User: The target is the bacterial glycine cleavage system H protein: MSELRFTEDHEWLRTEADGSVTVGITAFAQNALGDVVYVQLPELQRYEQGAEASTVESVKAASGVYMPLTGEVVAVNQQLEGNPELVNEDPLGEGWFFRFIPADADAVAALLDQDAYDRLIKANADA
The starting design is an 84-residue minibinder: SAEAEFRRYRAEALAAGHRVAVRPARDDGQRYLVLVIFYYFYRRVDGEPALFEGYTFVYLNLDLPEIFVRSRARILDRSAWSRR

Predicted complex (target, then binder):
């Protein structure tokens, strides 16, 4: 079981036993969006870091989910097409978005750990 | 009425052969029904036909009531439909 890593765009990353990386949005992010009504999942292809791989539609707005590291998307959570509420109900579990193979496996460790992410969201709440 | 308009969007989408879904949602304590309409259309990009996937979201606020609409689209694959 590897620890989660995070981006400043409120994505979480979990490295799987086979070296692939599962991506979703954090509990903070889904709470800020409110009820998710549709998720546009990425194509199975290579994306550069920062590219908009996925989009989330909520009553409030559409929001992007950005490719956290350059890599190739190899799986998507097709359950989200019929059950977008999973993003709200289980954002770190069944609400996952996609899985990818990073071009540089070592880059995951450079992302925010849980403590750094907690400090980030606390700072945003105080602003 | 907002409900009648919502039903008209759904009826028109189905008559056009589009796939639809309806789901409940909440925001700021207000209740919504959301009609999602999925469709395809062609638009020229750099002089060549390209296939787009379109999404229209029709939100019916059940508490006011009122309706609002948001749409977006993305390009799918220009090469698959460029042979004419």
């Amino acid at each position: 079981m590897s620890e989660l890593r995070f981006t400043e765009d409120h994505e979480w990353l979990r490295t799987e036993a086979d070296g692939s990386v599962t991506v979703g949005i954090t509990a903070f992010a889904q709470n800020a969006l409110g009820d998710v009504v549709y998720v546009q999942l990425p194509e199975l292809q290579r994306y550069e870091q920062g590219a908009e791989a996925s989009t989330v539609e909520s009553v409030k707005a559409a929001s992007g989910v950005y490719m956290p590291l350059t890599g190739e998307v190899v799986a998507v959570n097709q359950q989200l097409e019929g059950n977008p509420e999973l993003v709200n109900e289980d954002p770190l579990g069944e609400g996952w978005f996609f899985r990818f193979i990073p071009a540089d496996a070592d880059a995951v460790a450079a992302l925010l750990d849980q403590d750094a992410y907690d400090r980030l969201i606390k700072a945003n709440a105080d602003a | 009425s907002a409900e009648a308009e919502f039903r008209r969007y759904r009826a028109e989408a189905l008559a056009a052969g589009h796939r639809v879904a309806v789901r409940p949602a909440r925001d700021d304590g207000q209740r919504y029904l959301v009609l999602v309409i999925f469709y395809y259309f062609y638009r020229r990009v750099d002089g060549e036909p390209a296939l787009f996937e379109g999404y229209t979201f029709v939100y019916l606020n059940l508490d006011l009531p009122e309706i609002f609409v948001r749409s977006r689209a993305r390009i799918l694959d220009r090469s698959a439909w460029s042979r004419r």
Where does it sit on the target?

Expert: Its four strands lie across target V37, Y38, Q40, T55 and E57 and reach the V59 to A61 loop. Target D35, E43, E81 and E85 add negative charge around this patch. Every binding outcome here rests on scoring the interface of a predicted structure, so both structures and outcomes are computed, not measured.

User: What does A25Q do to the starting binder?

Expert: It is predicted to be very harmful. Binder A25, on strand 1, only grazes target D35, V37 and V59, and with glutamine there is no reliable placement of the binder. The larger side chain may not have room. The starting design remains the current lead.

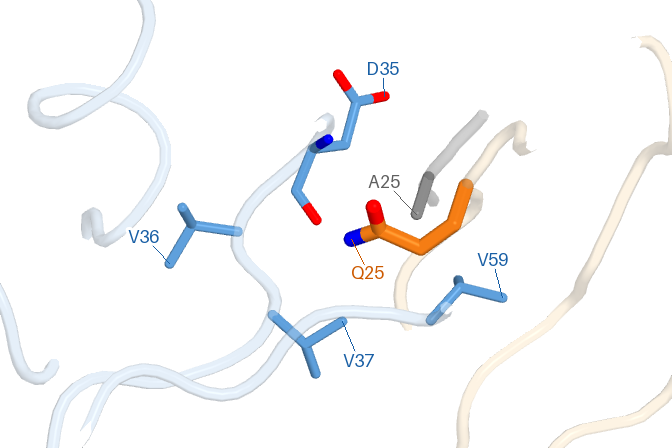
A25Q beside target D35, V36, V37 and V59, with the old side chain gray, the new one orange and target residues blue. Only one of the repeated predictions is pictured each time, with dashes for its possible hydrogen bonds; the text goes by what most predictions agree on, which may be fewer bonds.

User: What about R70H?

Expert: This edit is predicted to destabilize the complex severely. From strand 4, binder R70 forms a salt bridge with target E57, rests against A61 and hydrogen bonds to the backbone of S58 and V59. The histidine variant has no trustworthy docked structure, probably because a shorter, mostly neutral ring cannot replace that network.

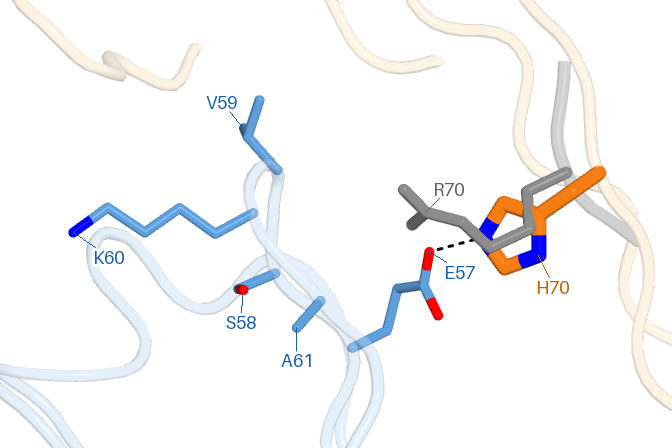
R70H with target E57, S58, V59, K60 and A61.

User: And R70N at the same position?

Expert: It too is predicted to be very harmful, and the binder's placement is again uncertain. Asparagine can donate hydrogen bonds but is short and uncharged. Both variants suggest that target E57 and the adjoining backbone need arginine's reach and charge, so binder R70 stays.

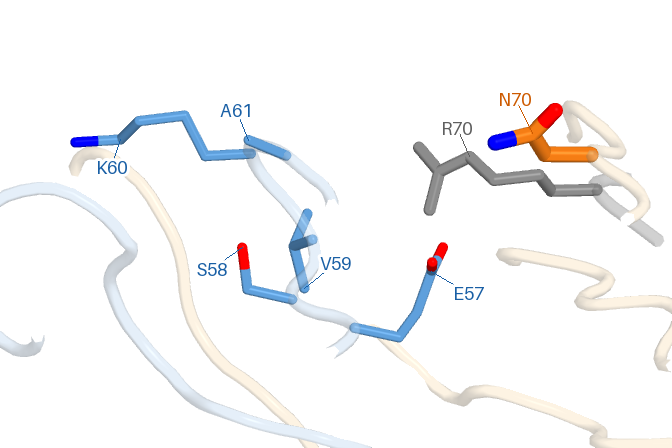
R70N with target residues E57 through A61.

User: How does F38K fare?

Expert: F38K is predicted to be helpful and joins the current lead. Binder F38, on strand 2, lies against target Y38, which lysine only brushes. Binder V36 now packs against that ring, and the hydrogen bond to target Q40 passes from binder Y55 to binder E53. The benefit may come from this rearrangement, or from adding positive charge near an acidic surface.

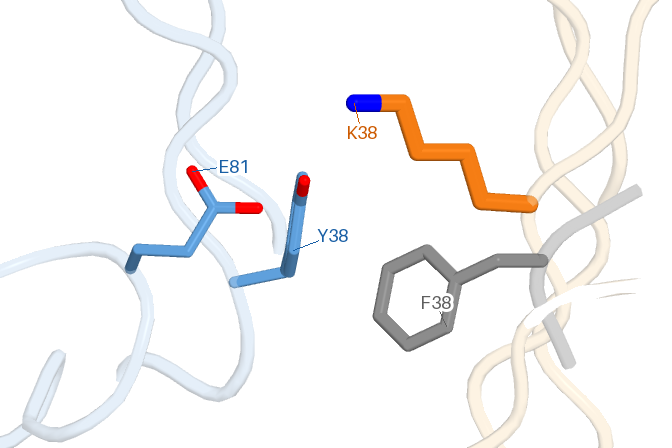
F38K with target Y38 and E81.

User: What happens with R74S?

Expert: It is predicted to destabilize the complex and is not kept. Binder R74, on strand 4, runs along target Q40, hydrogen bonds to the L41 backbone and forms a salt bridge with E43. Serine retains only a faint contact with Q40 and seems too short to reach the rest.

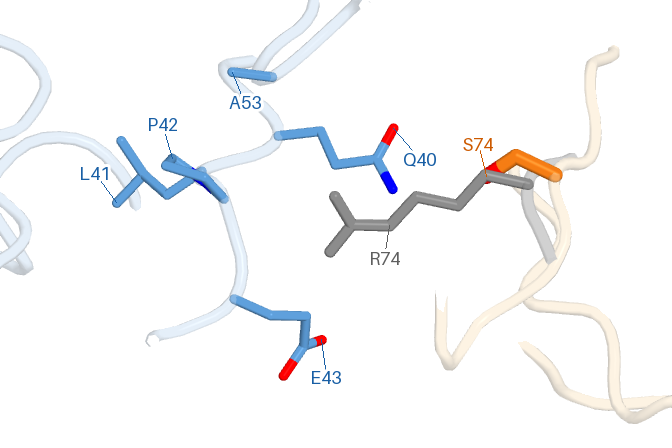
R74S with target Q40, L41, P42, E43 and A53.

User: What about V34K+V36Y+Y55D?

Expert: The combination is predicted to be very harmful. In the current lead, binder V34 covers target V37, binder V36 and Y55 meet target Y38, and Y55 also contacts target Q40. The variant cannot be placed with confidence. Charges and extra bulk plausibly disrupt this largely nonpolar packing, but no single edit can be blamed.

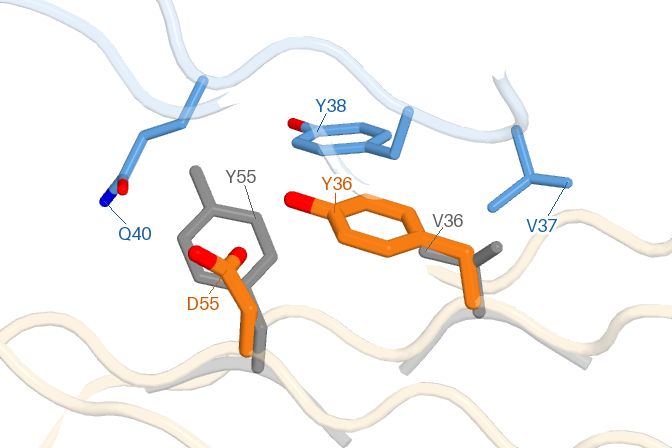
Y55D and V36Y laid onto the earlier design's pose, with target V37, Y38 and Q40.

User: And R26E?

Expert: It is predicted to be harmless, with no real gain, so the current lead keeps R26. This strand 1 position hydrogen bonds to target D35 through its own backbone, and glutamate preserves that bond. That likely explains why reversing the charge matters so little.

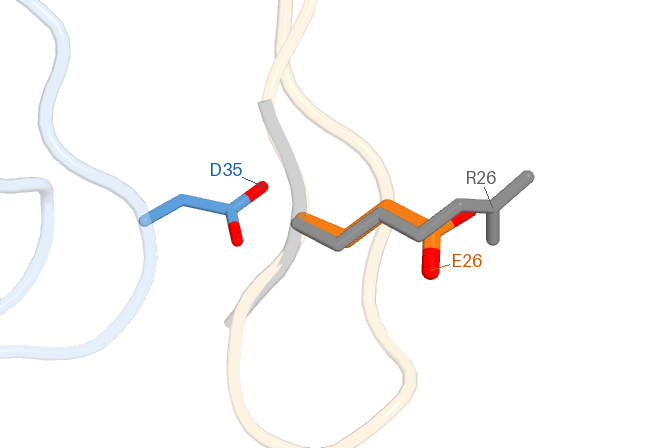
R26E with target D35.

User: How does R19Y+D27E+R74L compare?

Expert: This variant is predicted to be harmful and is set aside. Binder L74 touches target Q40 and E52 but gives up the bonds to L41 and E43. On strand 1, binder E27 still lies against target V59 and K60, without the salt bridge, and binder Y19 loses arginine's marginal contact with target E81. Hydrogen bonds from binder E53 and Y55 also disappear. The lost polar contacts probably account for the result, though the edits cannot be separated.

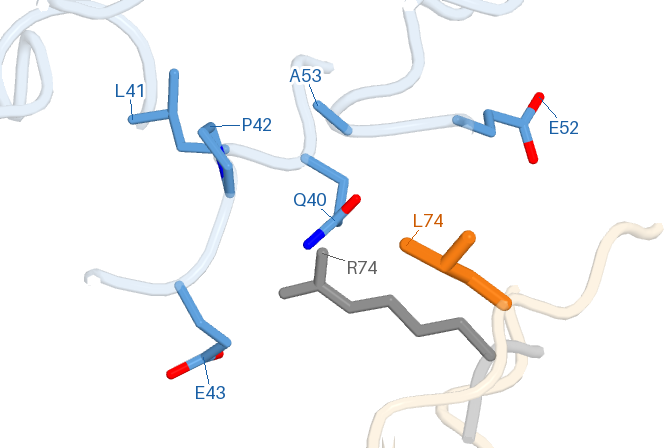
R74L with target Q40, L41, P42, E43, E52 and A53.

User: What does R23F+R26A+E53N do?

Expert: It is predicted to destabilize the complex greatly, leaving no dependable pose. Binder R23, on strand 1, packs against target V37 and P84, bonds to the V37 backbone and pairs with E85. Phenylalanine cannot supply those polar contacts, which is one likely cause. The other edits may also disturb the hydrogen bonds to target D35 and Q40.

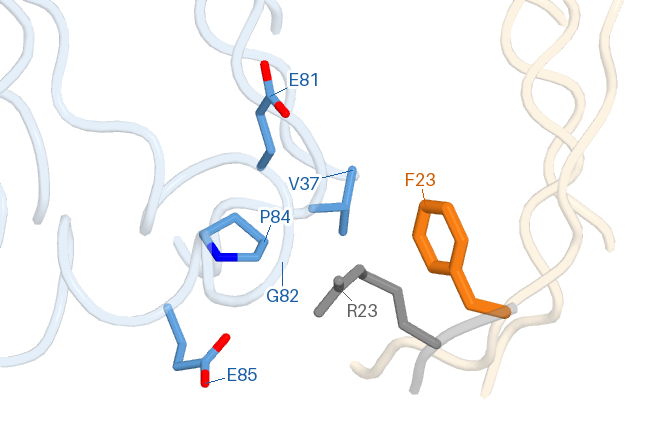
R23F with target V37, E81, G82, P84 and E85.

User: And R26N+E53T+F57N?

Expert: Together they are predicted to be harmful, so none is kept. On strand 3, binder N57 hydrogen bonds to target E57 but loses phenylalanine's packing against target Y38. Binder N26 and T53 only skim target D35 and Q40, where there were hydrogen bonds. Other contacts shift both ways, and a new salt bridge from binder K38 to target E81 apparently does not cover the losses.

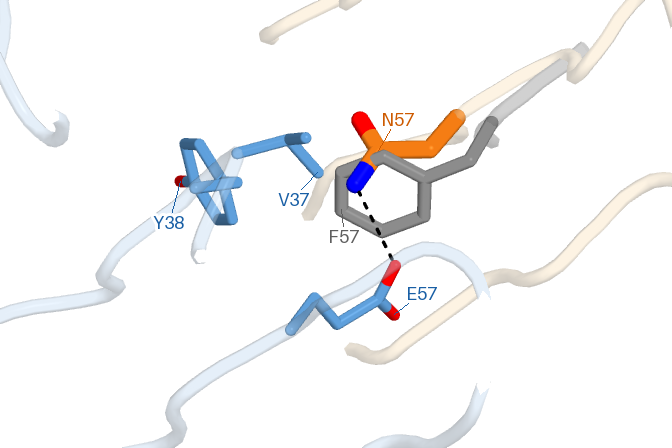
F57N with target V37, Y38 and E57.

User: What about R23Y alone?

Expert: That single edit is predicted to be very harmful. Tyrosine makes no lasting contact with the target, whereas arginine engages target V37, P84 and E85. This spot appears to need a flexible, positive side chain that can both pack and pair with an acid.

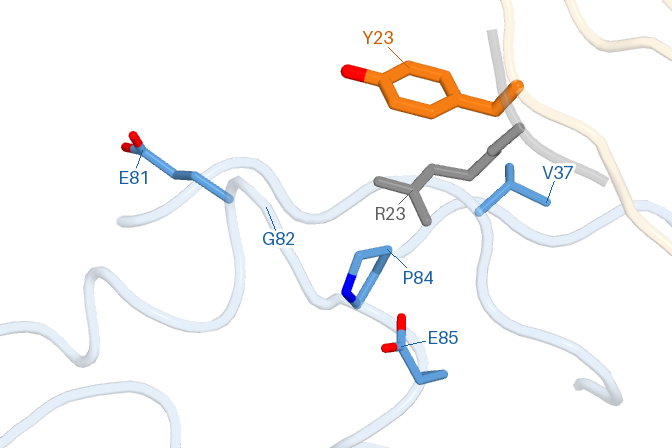
R23Y with target V37, E81, G82, P84 and E85.

User: How does V36K+E53V+R74L fare?

Expert: It is predicted to destabilize the complex badly, and no convincing docked arrangement emerges. Binder V36K puts a charge against the target Y38 ring, while E53V and R74L remove polar groups that bond to target Q40, L41 and E43. Any of these could contribute. The current lead still carries only F38K.

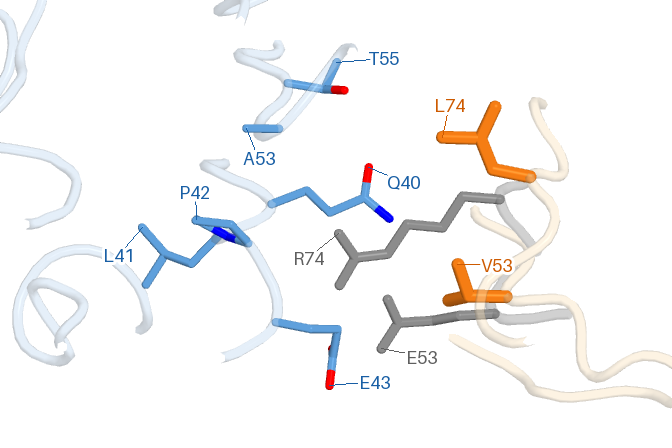
R74L and E53V laid onto the earlier design's pose, with target Q40, L41, P42, E43, A53 and T55.

User: What happens with F57L?

Expert: F57L is predicted to stabilize the complex and is carried forward. Like phenylalanine, leucine packs against target Y38 and E57. Binder K38 gains a salt bridge to target E81, and binder Y55 moves its hydrogen bond from target Y38 to target E57. There are apparent costs: binder Y59 loses its bond to target E57, and binder E53 nears the like-charged target E43. A smaller nonpolar side chain may let the sheet settle better, but these mixed changes give no clear cause.

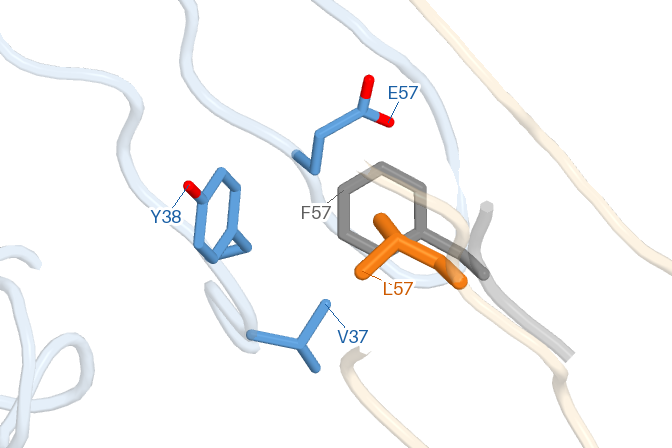
F57L with target V37, Y38 and E57.

User: And Y59R?

Expert: This edit is predicted to be harmful, leaving the current lead unchanged. Binder Y59, on strand 3, covers target V37, S58 and V59. Arginine contacts only V59 of these, with a hydrogen bond to its backbone. Binder R70 also loses its bonds to the target backbone, and binder L57 leaves target Y38. The ring seems to support its neighbors, while another arginine may compete with R70.

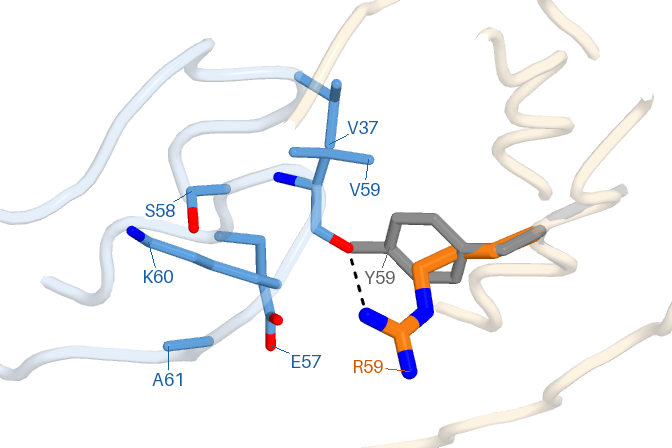
Y59R with target V37 and E57 through A61.

User: What about R23N+R74N+L76R?

Expert: The set is predicted to be very harmful and is dropped. Binder R76, in a loop, takes over R74's bonds to target L41 and E43, while binder N74 hydrogen bonds to target Q40 and T55. Binder N23, however, hardly reaches target V37 and loses G82, P84 and E85. Given R23Y, that loss is the likeliest cause, though it is not isolated here.

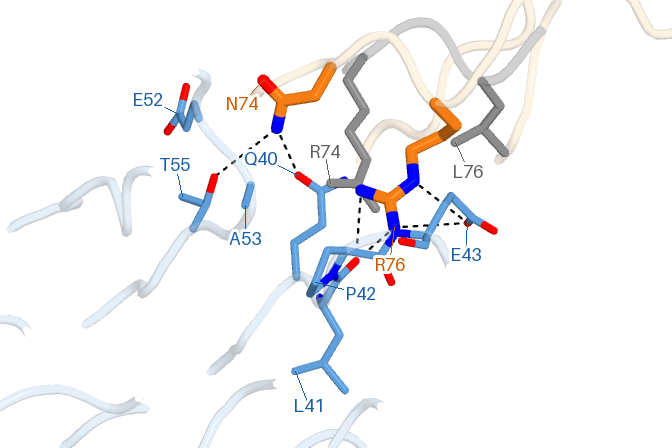
R74N and L76R with target Q40, L41, P42, E43, E52, A53 and T55.

User: How does D27W+Y59F+D77P compare?

Expert: It is predicted to be helpful and becomes the current lead. Binder W27 lies against target V59 and K60, trading a salt bridge for packing. Binder F59 still covers target V37, S58 and V59 without tyrosine's hydrogen bond. In the binder's loop, P77 meets target E43 and Q45, where aspartate had no steady contact, and binder R83 and R84 gain salt bridges to E43. Added packing and less negative charge may both help, but the credit belongs to the set.

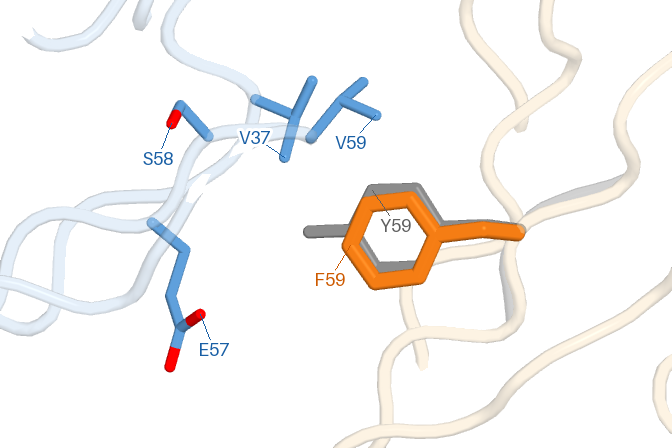
Y59F with target V37, E57, S58 and V59.

User: Which design is best overall?

Expert: The one carrying D27W+F38K+F57L+Y59F+D77P, which has a confidently modelled interface and is predicted to bind far better than the start: SAEAEFRRYRAEALAAGHRVAVRPARWDGQRYLVLVIKYYFYRRVDGEPALFEGYTLVFLNLDLPEIFVRSRARILPRSAWSRR

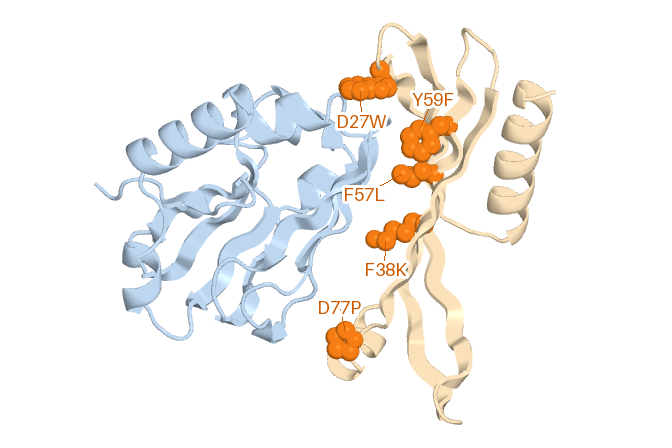
The whole final complex, with the target pale blue, the binder pale orange and side chains that differ from the start as orange spheres.

User: What does this target want from a binder?

Expert: The predictions favor arginines at binder positions 23, 70 and 74, which pair with target E85, E57 and E43, respectively, and also bond to the target backbone. Binder K38, R83 and R84 complement the acidic rim.

Between them, the predictions favor nonpolar packing over target V37, Y38 and V59: valines at binder 34 and 36, tyrosine at 55, leucine at 57 and an aromatic ring at 59. Binder W27 and P77 extend the packing, though they, like V34, V36 and Y55, are assessed only in combined edits. Binder position 26 bonds through its backbone and tolerates glutamate.

They disfavor replacing the key arginines with shorter or aromatic residues, enlarging binder A25 to glutamine, and putting charges into the nonpolar center, even positive ones on this acidic target.